Client: The target is the BspA family leucine-rich repeat surface protein from Campylobacter sp. 2018MI13.

Target sequence: MKKYKPTTKEELKKLVKNKTIYLGDIDTSLITDMSGLFKNSAREDFSGINEWNTSNVTDMSGMFSSCEYFNEALSFDTSKVTNMSHMFENCFDFNQPLNFNTS

Starting binder: QSFIRLASPEDEEKADAYLNQAKRNLDILKGMGVTESQLNQVRDSVVESLAERVRELNSKGYYTLAEIEAIVRKRLGGIYEEVLAAIQ

Predicted starting complex, target first:
Amino acid sequence: MKKYKPTTKEELKKLVKNKTIYLGDIDTSLITDMSGLFKNSAREDFSGINEWNTSNVTDMSGMFSSCEYFNEALSFDTSKVTNMSHMFENCFDFNQPLNFNTS
Amino acid sequence: QSFIRLASPEDEEKADAYLNQAKRNLDILKGMGVTESQLNQVRDSVVESLAERVRELNSKGYYTLAEIEAIVRKRLGGIYEEVLAAIQ
Repeated sequence: MKKYKPTTKEELKKLVKNKTIYLGDIDTSLITDMSGLFKNSAREDFSGINEWNTSNVTDMSGMFSSCEYFNEALSFDTSKVTNMSHMFENCFDFNQPLNFNTS
Repeated sequence: QSFIRLASPEDEEKADAYLNQAKRNLDILKGMGVTESQLNQVRDSVVESLAERVRELNSKGYYTLAEIEAIVRKRLGGIYEEVLAAIQ
């Protein structure tokens, strides 16, 4: 039994913003819209995400847009997804600038 | 062995890094069971984003945006075909 079962995108978004929550503890089976879910996320650990039930998801657009550290192989069920545009937009900005002077 | 000529080796190195990440963003689809239509949606958005990032490095104006798009689309053709083969 998973610890969390969000019923809205807003609840899911709040959960994923909390970096101390293991993504595999989230039952996503009620979620149909995952658009922009990790947009601009600084999360470094995406382990557990492949335990997600995405069988009812219809929109994954921009889901990982501007995720600087995203590097997880995905095995989502995309059979109902009609929009995958910009799913990985700007994920290739590996501009890891330590600012020039960290003194 | 930069795929595109820019004003400095540093800019060319950044462009090469962007291309390599774009290839990974397509490669990730091999595990997702996407359709060809879904693959094309992701490929087109990756091409658009990569071309814009390279255009930002194109400070001397050696290429138009359309030329950059054609170049990057061609360089992503190999990984695109690999993903297409994996989903069929």

Consultant: All the structures and outcomes here are computed predictions, untested by experiment.

Client: If L50P were made, would you expect a stronger or weaker binder?

Consultant: Much weaker, by prediction. Leu50 sits in the binder's second helix and only grazes the target's Phe92, yet with proline there the complex cannot be modelled reliably. Proline lacks the backbone NH that a helix needs, so the likely cause is damage to the helix. The starting design remains the current lead.

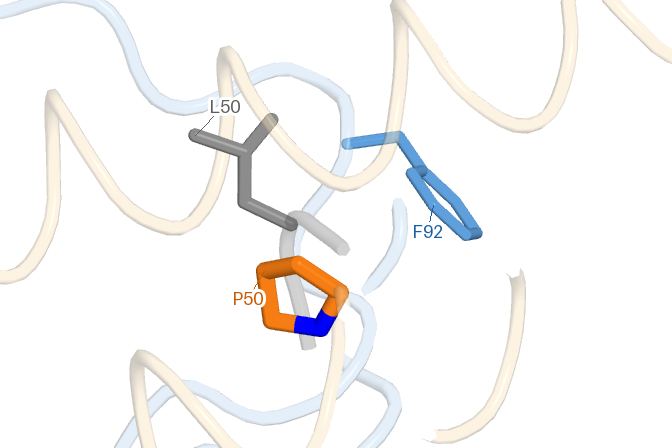
L50P near the target's Phe92, with the old side chain gray, the new one orange and target residues blue. Only one of the repeated predictions is pictured each time, with dashes for its possible hydrogen bonds; only those that persist from model to model count as bonds in the text.

Client: What's the verdict on Q21S?

Consultant: Favourable: predicted binding improves. Gln21, in the first helix, lies against the target's Phe92 and Phe94. The smaller serine keeps only Phe92, and the binder's Ile28 loses touch with the target's Glu72. Those losses don't explain the gain, but this variant becomes the current lead.

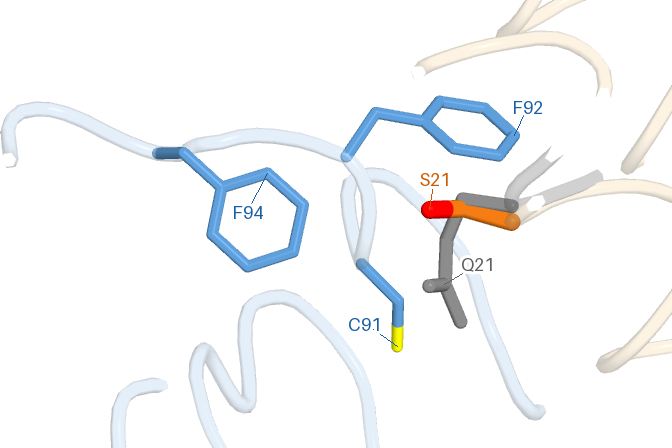
Q21S with the target's Cys91, Phe92 and Phe94.

Client: Is Q38L a neutral change as far as predicted binding goes?

Consultant: No, it's highly detrimental. Gln38, in the second helix, hydrogen-bonds to the target backbone at Thr78 and Val81 and rests against Met84. Leucine's side chain cannot form those bonds, and no dependable binding arrangement emerges. In this sequence, the glutamine may be needed as an anchor, and the current lead keeps it.

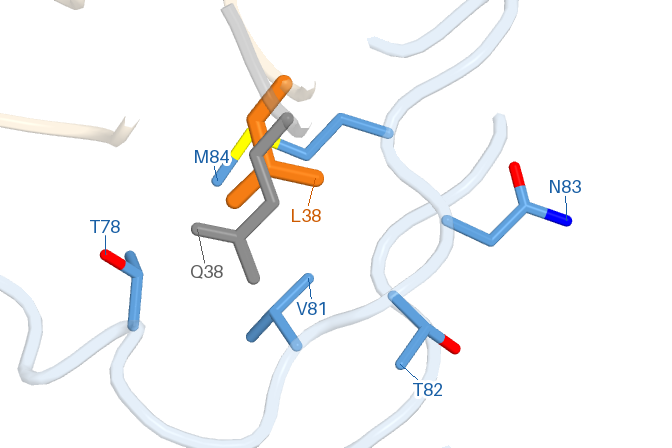
Q38L with the target's Thr78 and Val81 through Met84.

Client: Would N25L make a stronger or weaker binder?

Consultant: Stronger, the predictions say. Asn25, in the first helix, touches the target's Phe88. Leucine keeps that contact and extends to Cys91 and Phe92, while the binder's Val46 also comes to meet Phe92. A nonpolar side chain plausibly suits this aromatic patch better than an amide, which is costly to bury without a partner. N25L joins Q21S in the current lead.

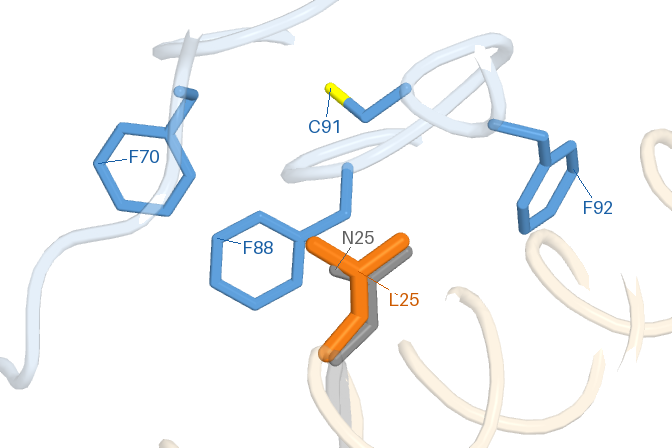
N25L among the target's Phe70, Phe88, Cys91 and Phe92.

Client: What's the verdict on S21K/Q38L?

Consultant: Favourable, with stronger binding expected. Where Ser21 meets only the target's Phe92, lysine lies along both Phe92 and Phe94 and hydrogen-bonds to the backbone of Phe70 and Cys91. Leu38 gives up glutamine's bonds to the target's Thr78 and Val81 but nestles against Val81, Thr82, Asn83 and Met84. The binder's Gln41 also gains a hydrogen bond to the target's Ser85.

Q38L fared badly earlier, so its effect seems to depend on its surroundings, which now include Lys21 and Leu25. Neither mutation can take the credit alone. Both enter the current lead, alongside Leu25.

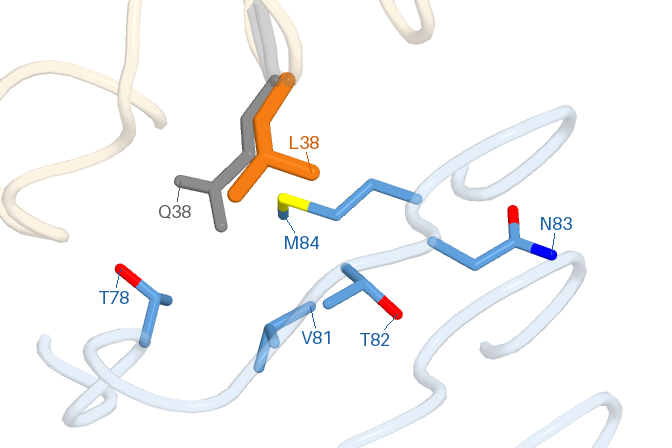
Q38L, from S21K/Q38L, with the target's Thr78 and Val81 through Met84.

Client: Does L29I leave predicted binding unchanged?

Consultant: No, it's detrimental. Leu29, in the first helix, brushes the target's Met84 and Phe88. Isoleucine sits more firmly against Phe88, and the binder's Met32 picks up the target's Ser75 and Met84, so the contacts don't account for the decline. Perhaps isoleucine, branched close to the backbone, suits the helix less well. Leu29 stays.

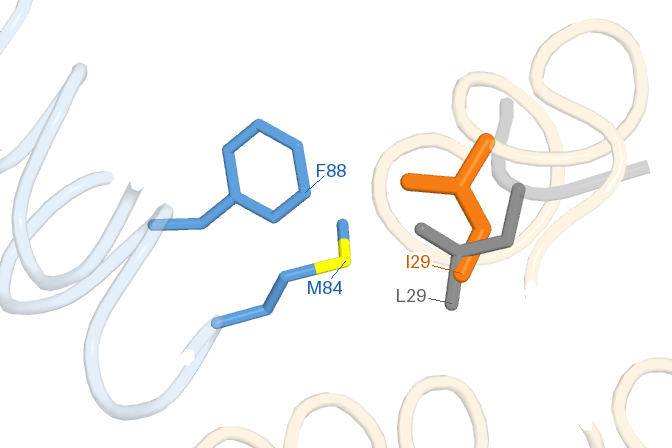
L29I beside the target's Met84 and Phe88.

Client: If A22L were made, would the binder be stronger or weaker?

Consultant: Far weaker, as modelled. Ala22, in the first helix, tucks against the target's Phe92, whereas leucine makes no consistent contact with the target. There may be room for only a small side chain beside that ring. The current lead keeps alanine.

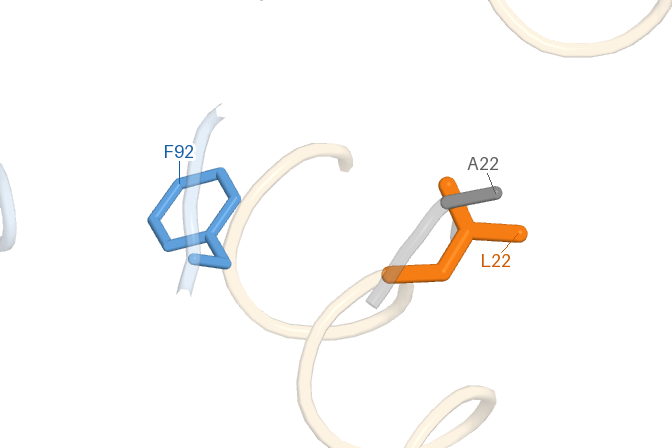
A22L next to the target's Phe92.

Client: What's the verdict on L38M/Q41M?

Consultant: Unfavourable, with much weaker predicted binding. Met38 retains the target's Val81 and Met84 but loses leucine's contact with Thr82 and Asn83. Gln41, also in the second helix, hydrogen-bonds to the target backbone at Thr82, Met84 and Ser85, and to Ser85's side chain; methionine merely rests against Asn83 through Ser85. The binder's Lys21 also loses its bond to the target's Phe70. The missing hydrogen bonds are a plausible cause, but the two mutations can't be judged separately, and neither is kept.

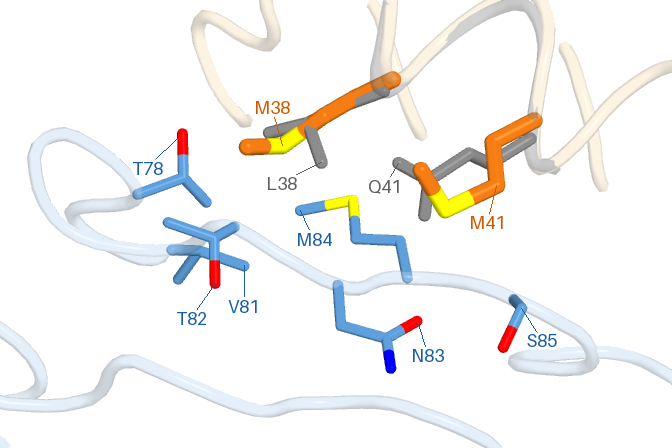
L38M/Q41M with the target's Thr78 and Val81 through Ser85.

Client: Is S49L expected to be neutral for binding?

Consultant: No, it's strongly detrimental. Ser49, in the second helix, touches the target's Glu89 and hydrogen-bonds to the backbone of Asn90. Leucine trades both for contact with Phe92. Elsewhere, the binder's Lys21, Met32 and Ser45 lose their respective links to the target's Phe70, Thr78 and His86. That suggests the extra bulk disturbs the wider fit, and serine stays.

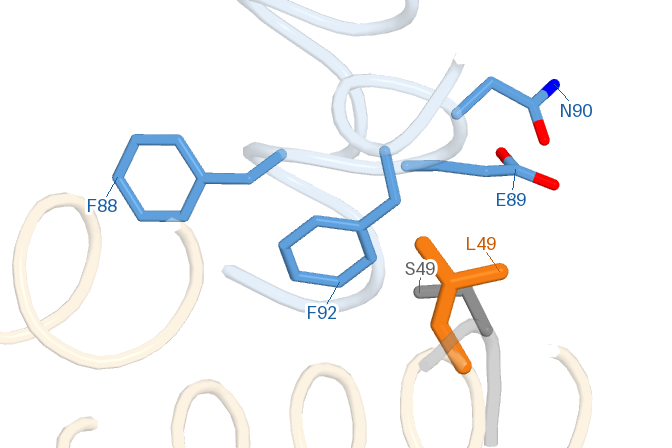
S49L with the target's Phe88, Glu89, Asn90 and Phe92.

Client: Would you call K21Q/V42T a stronger or weaker binder?

Consultant: Weaker, in the prediction. Gln21 keeps the target's Phe92 but lacks lysine's contact with Phe94 and its backbone bonds to Phe70 and Cys91. Val42, in the second helix, meets the target's Met84 and Phe88, while the more polar threonine holds only Phe88. Either loss could be responsible, and the current lead stands.

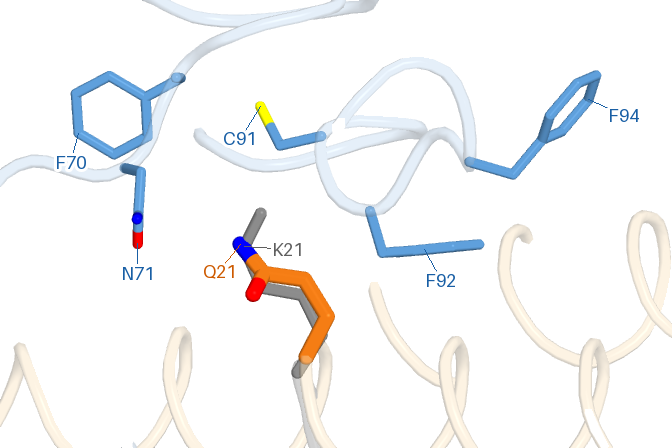
K21Q, from K21Q/V42T, with the target's Phe70, Asn71, Cys91, Phe92 and Phe94.

Client: What's the verdict on R24D/I28V?

Consultant: Unfavourable: predicted binding falls sharply. Both positions are in the first helix. Arg24 hydrogen-bonds to the target's Asn71, whereas the short, acidic aspartate touches Phe100 instead. Ile28 fits against the target's Phe70, Leu74 and Phe88; valine keeps only Leu74 and also meets Phe100. The binder's Lys21 and Ser45 lose their links to the target's Phe70 and His86. Shortening either side chain may loosen the fit, so blame can't be assigned. Neither mutation is carried forward.

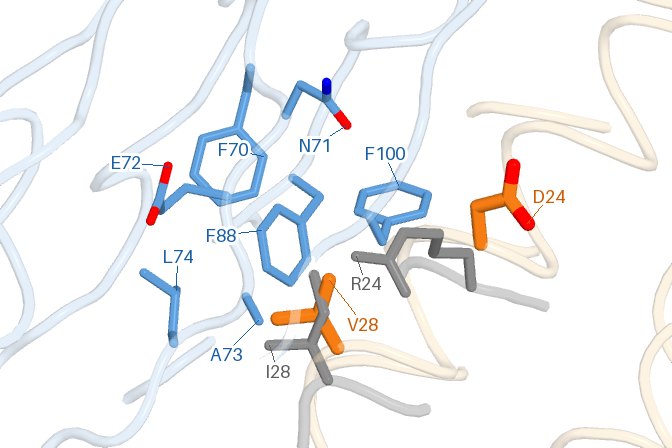
R24D/I28V with the target's Phe70 through Leu74, Phe88 and Phe100.

Client: Is G33D a neutral change in the predictions?

Consultant: No, it's very detrimental. Gly33, in the loop after the first helix, hydrogen-bonds through its backbone to the target's Thr78. With aspartate the binder repositions, and the bond goes to the backbone of the target's Thr102. Lys21 gains a salt bridge to the target's Asp93 and Arg24 finds new partners, but Lys21 loses the target's Phe70, and the binder's Ala22 and Leu25 come off Phe92. Glycine may permit a turn that aspartate makes less easily, and it stays.

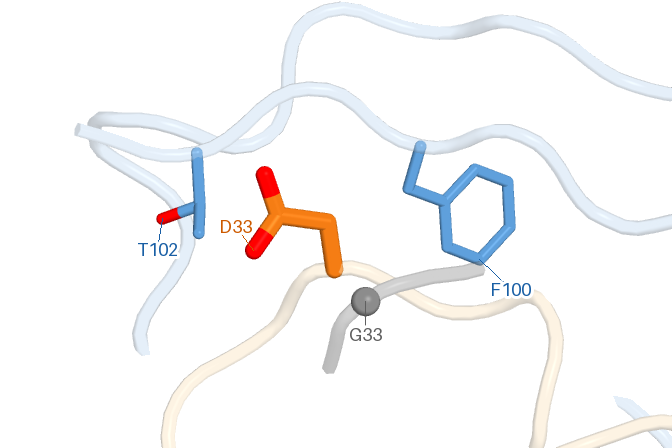
G33D near the target's Phe100 and Thr102, with the old binder laid onto the new pose.

Client: If K21F were made, would you expect stronger or weaker binding?

Consultant: Much weaker, with no trustworthy placement predicted for the binder. An aromatic ring might seem a natural partner for the target's Phe92 and Phe94, but it cannot reproduce lysine's hydrogen bonds to the backbone of Phe70 and Cys91. Since serine is tolerated without those bonds, the ring's rigid bulk probably matters too. Lys21 remains.

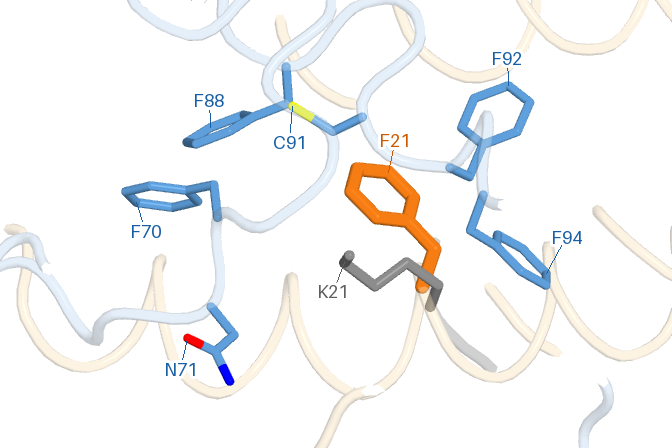
K21F among the target's Phe70, Asn71, Phe88, Cys91, Phe92 and Phe94.

Client: What's the verdict on R53A?

Consultant: Unfavourable, with a large drop in computed binding. Arg53, in the second helix, forms a salt bridge with the target's Asp93 in the starting design, but in the current lead only skims Asn90, Phe92 and Asp93. Alanine has no lasting contact and the binder moves, with Lys21, Leu25 and Met32 losing links to the target's Phe70, Phe92 and Thr78 respectively. Arginine's charge may help orient the binder, though such light contacts hardly explain so large an effect. It is retained.

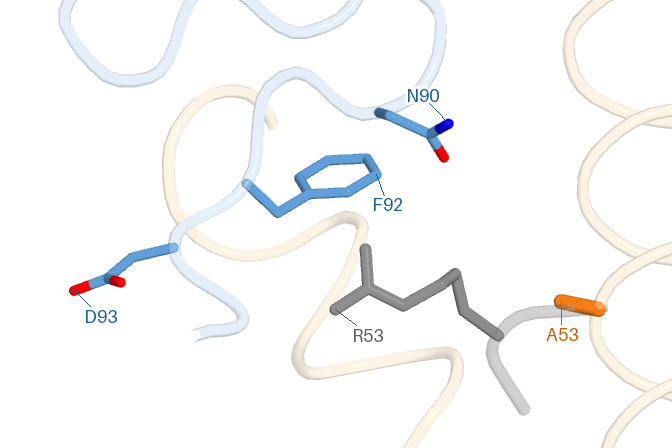
R53A with the target's Asn90, Phe92 and Asp93.

Client: Is E13D neutral as far as predicted binding goes?

Consultant: No, it's severely detrimental. Glu13, in the first helix, has no regular partner on the target, yet the aspartate variant yields no credible complex. Contacts offer no explanation. Aspartate is generally less comfortable in helices, which might contribute. The current lead is unchanged.

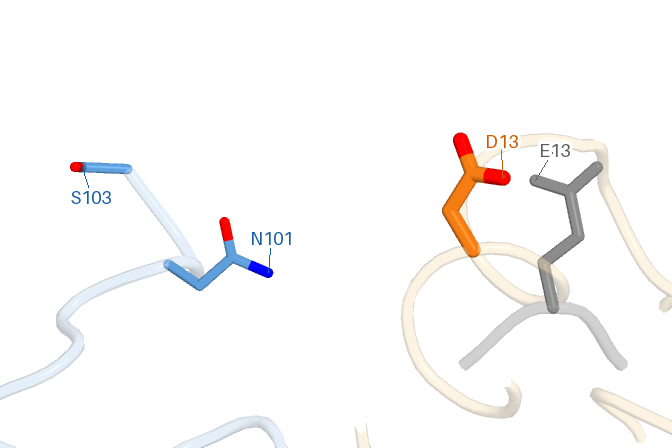
E13D with the target's Asn101 and Ser103.

Client: Would I28H give a stronger or weaker binder?

Consultant: Far weaker, according to the prediction. Histidine abandons isoleucine's contacts with the target's Phe70, Leu74 and Phe88 and touches only Ala73. The binder changes position, and its Leu50 leaves the target's Phe92. A flat, polar ring appears to be a poor match for this greasy pocket, so Ile28 stays.

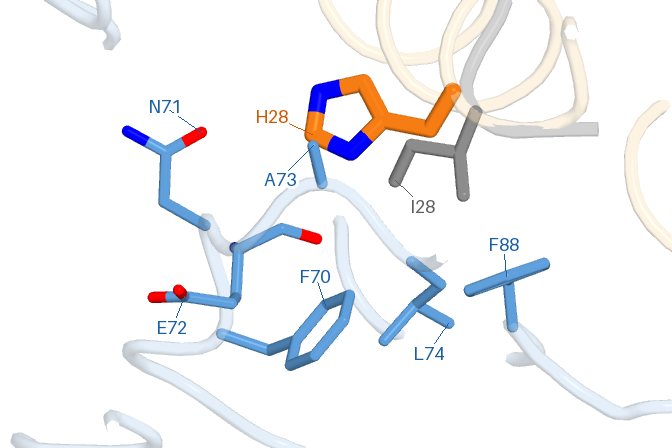
I28H with the target's Phe70 through Leu74 and Phe88.

Client: What's the verdict on S49I?

Consultant: Unfavourable, with far weaker binding expected. Isoleucine keeps the target's Glu89 and adds Phe92, but cannot make serine's bond to the Asn90 backbone. The binder's Arg24 gains the target's Phe100, while Lys21, Gln41 and Ser45 lose links to the target's Phe70, Ser85 and His86. Together with S49L, this suggests that extra nonpolar contact is no substitute for a small hydrogen-bonding side chain here. Ser49 is kept.

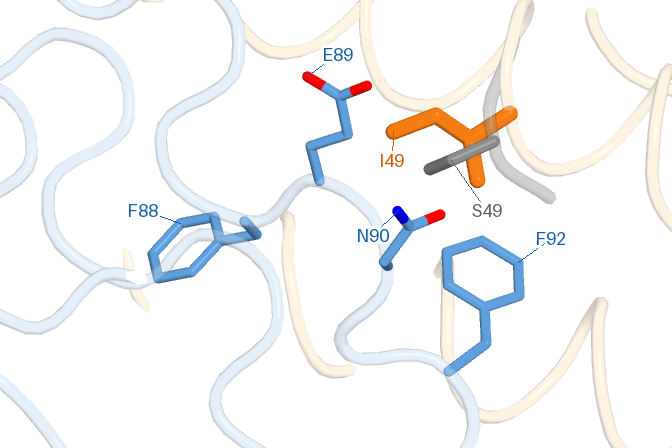
S49I with the target's Phe88, Glu89, Asn90 and Phe92.

Client: Is Q41N predicted to be a neutral change?

Consultant: No, it's highly detrimental, and the binder's position becomes uncertain. Asparagine carries the same amide as glutamine on a chain one carbon shorter. It may fall short of the target's Thr82, Met84 and Ser85, to which Gln41 hydrogen-bonds, and it also favours helices less. Glutamine stays.

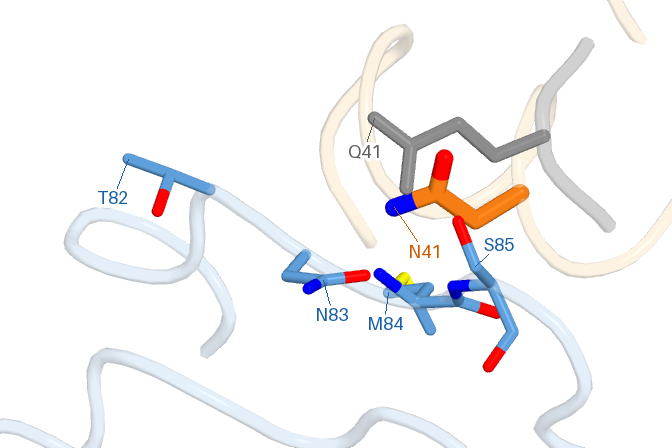
Q41N with the target's Thr82 through Ser85, the variant laid onto the earlier design's pose.

Client: Which design comes out best overall?

Consultant: The current lead, which differs from the start by Q21K/N25L/Q38L. It is predicted to bind far better than the starting design, and its interface is modelled with confidence.

Final binder: QSFIRLASPEDEEKADAYLNKAKRLLDILKGMGVTESLLNQVRDSVVESLAERVRELNSKGYYTLAEIEAIVRKRLGGIYEEVLAAIQ

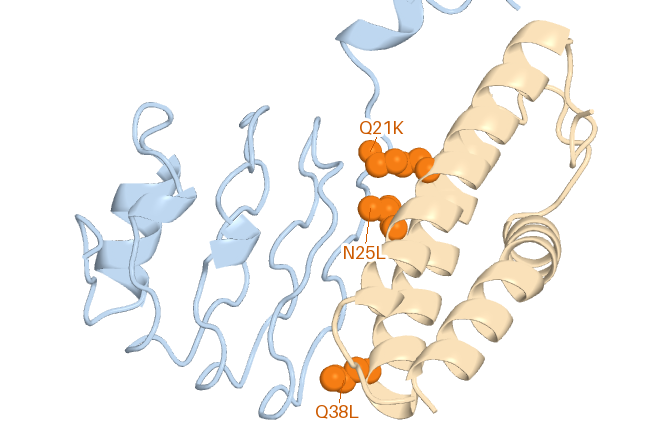
The whole final complex, with the target pale blue, the binder pale orange and side chains that differ from the start as orange spheres.

Client: What does this target want from a binder?

Consultant: The predictions favour two helices that cover the nonpolar side chains of the target's loops and hydrogen-bond to their backbone. The binder's Leu25 and Ile28 supply aliphatic bulk against the target's Phe70 and Phe88. Its Tyr18, Ala22, Leu25, Val46 and Leu50 surround the target's Phe92, while its Val34, Leu38 and Val42 cover the target's Met84. Leucine at 38 is favoured only in the company of Lys21 and Leu25.

For polar contacts, the predictions favour long side chains at binder positions 21, 24 and 41: lysine reaching the target backbone at Phe70 and Cys91, arginine reaching Asn71, and glutamine reaching Thr82, Met84 and Ser85. They favour small residues at 22, 33 and 49, with serine at 49 bonding to the target's Asn90.

They argue against bulk at 22 or 49, a phenyl ring at 21, a polar ring at 28, a shorter amide at 41, aspartate at 33 and proline at 50. They also favour keeping the binder's Glu13, Leu29 and Arg53, where substitutions weaken predicted binding even though those residues have little or no contact with the target.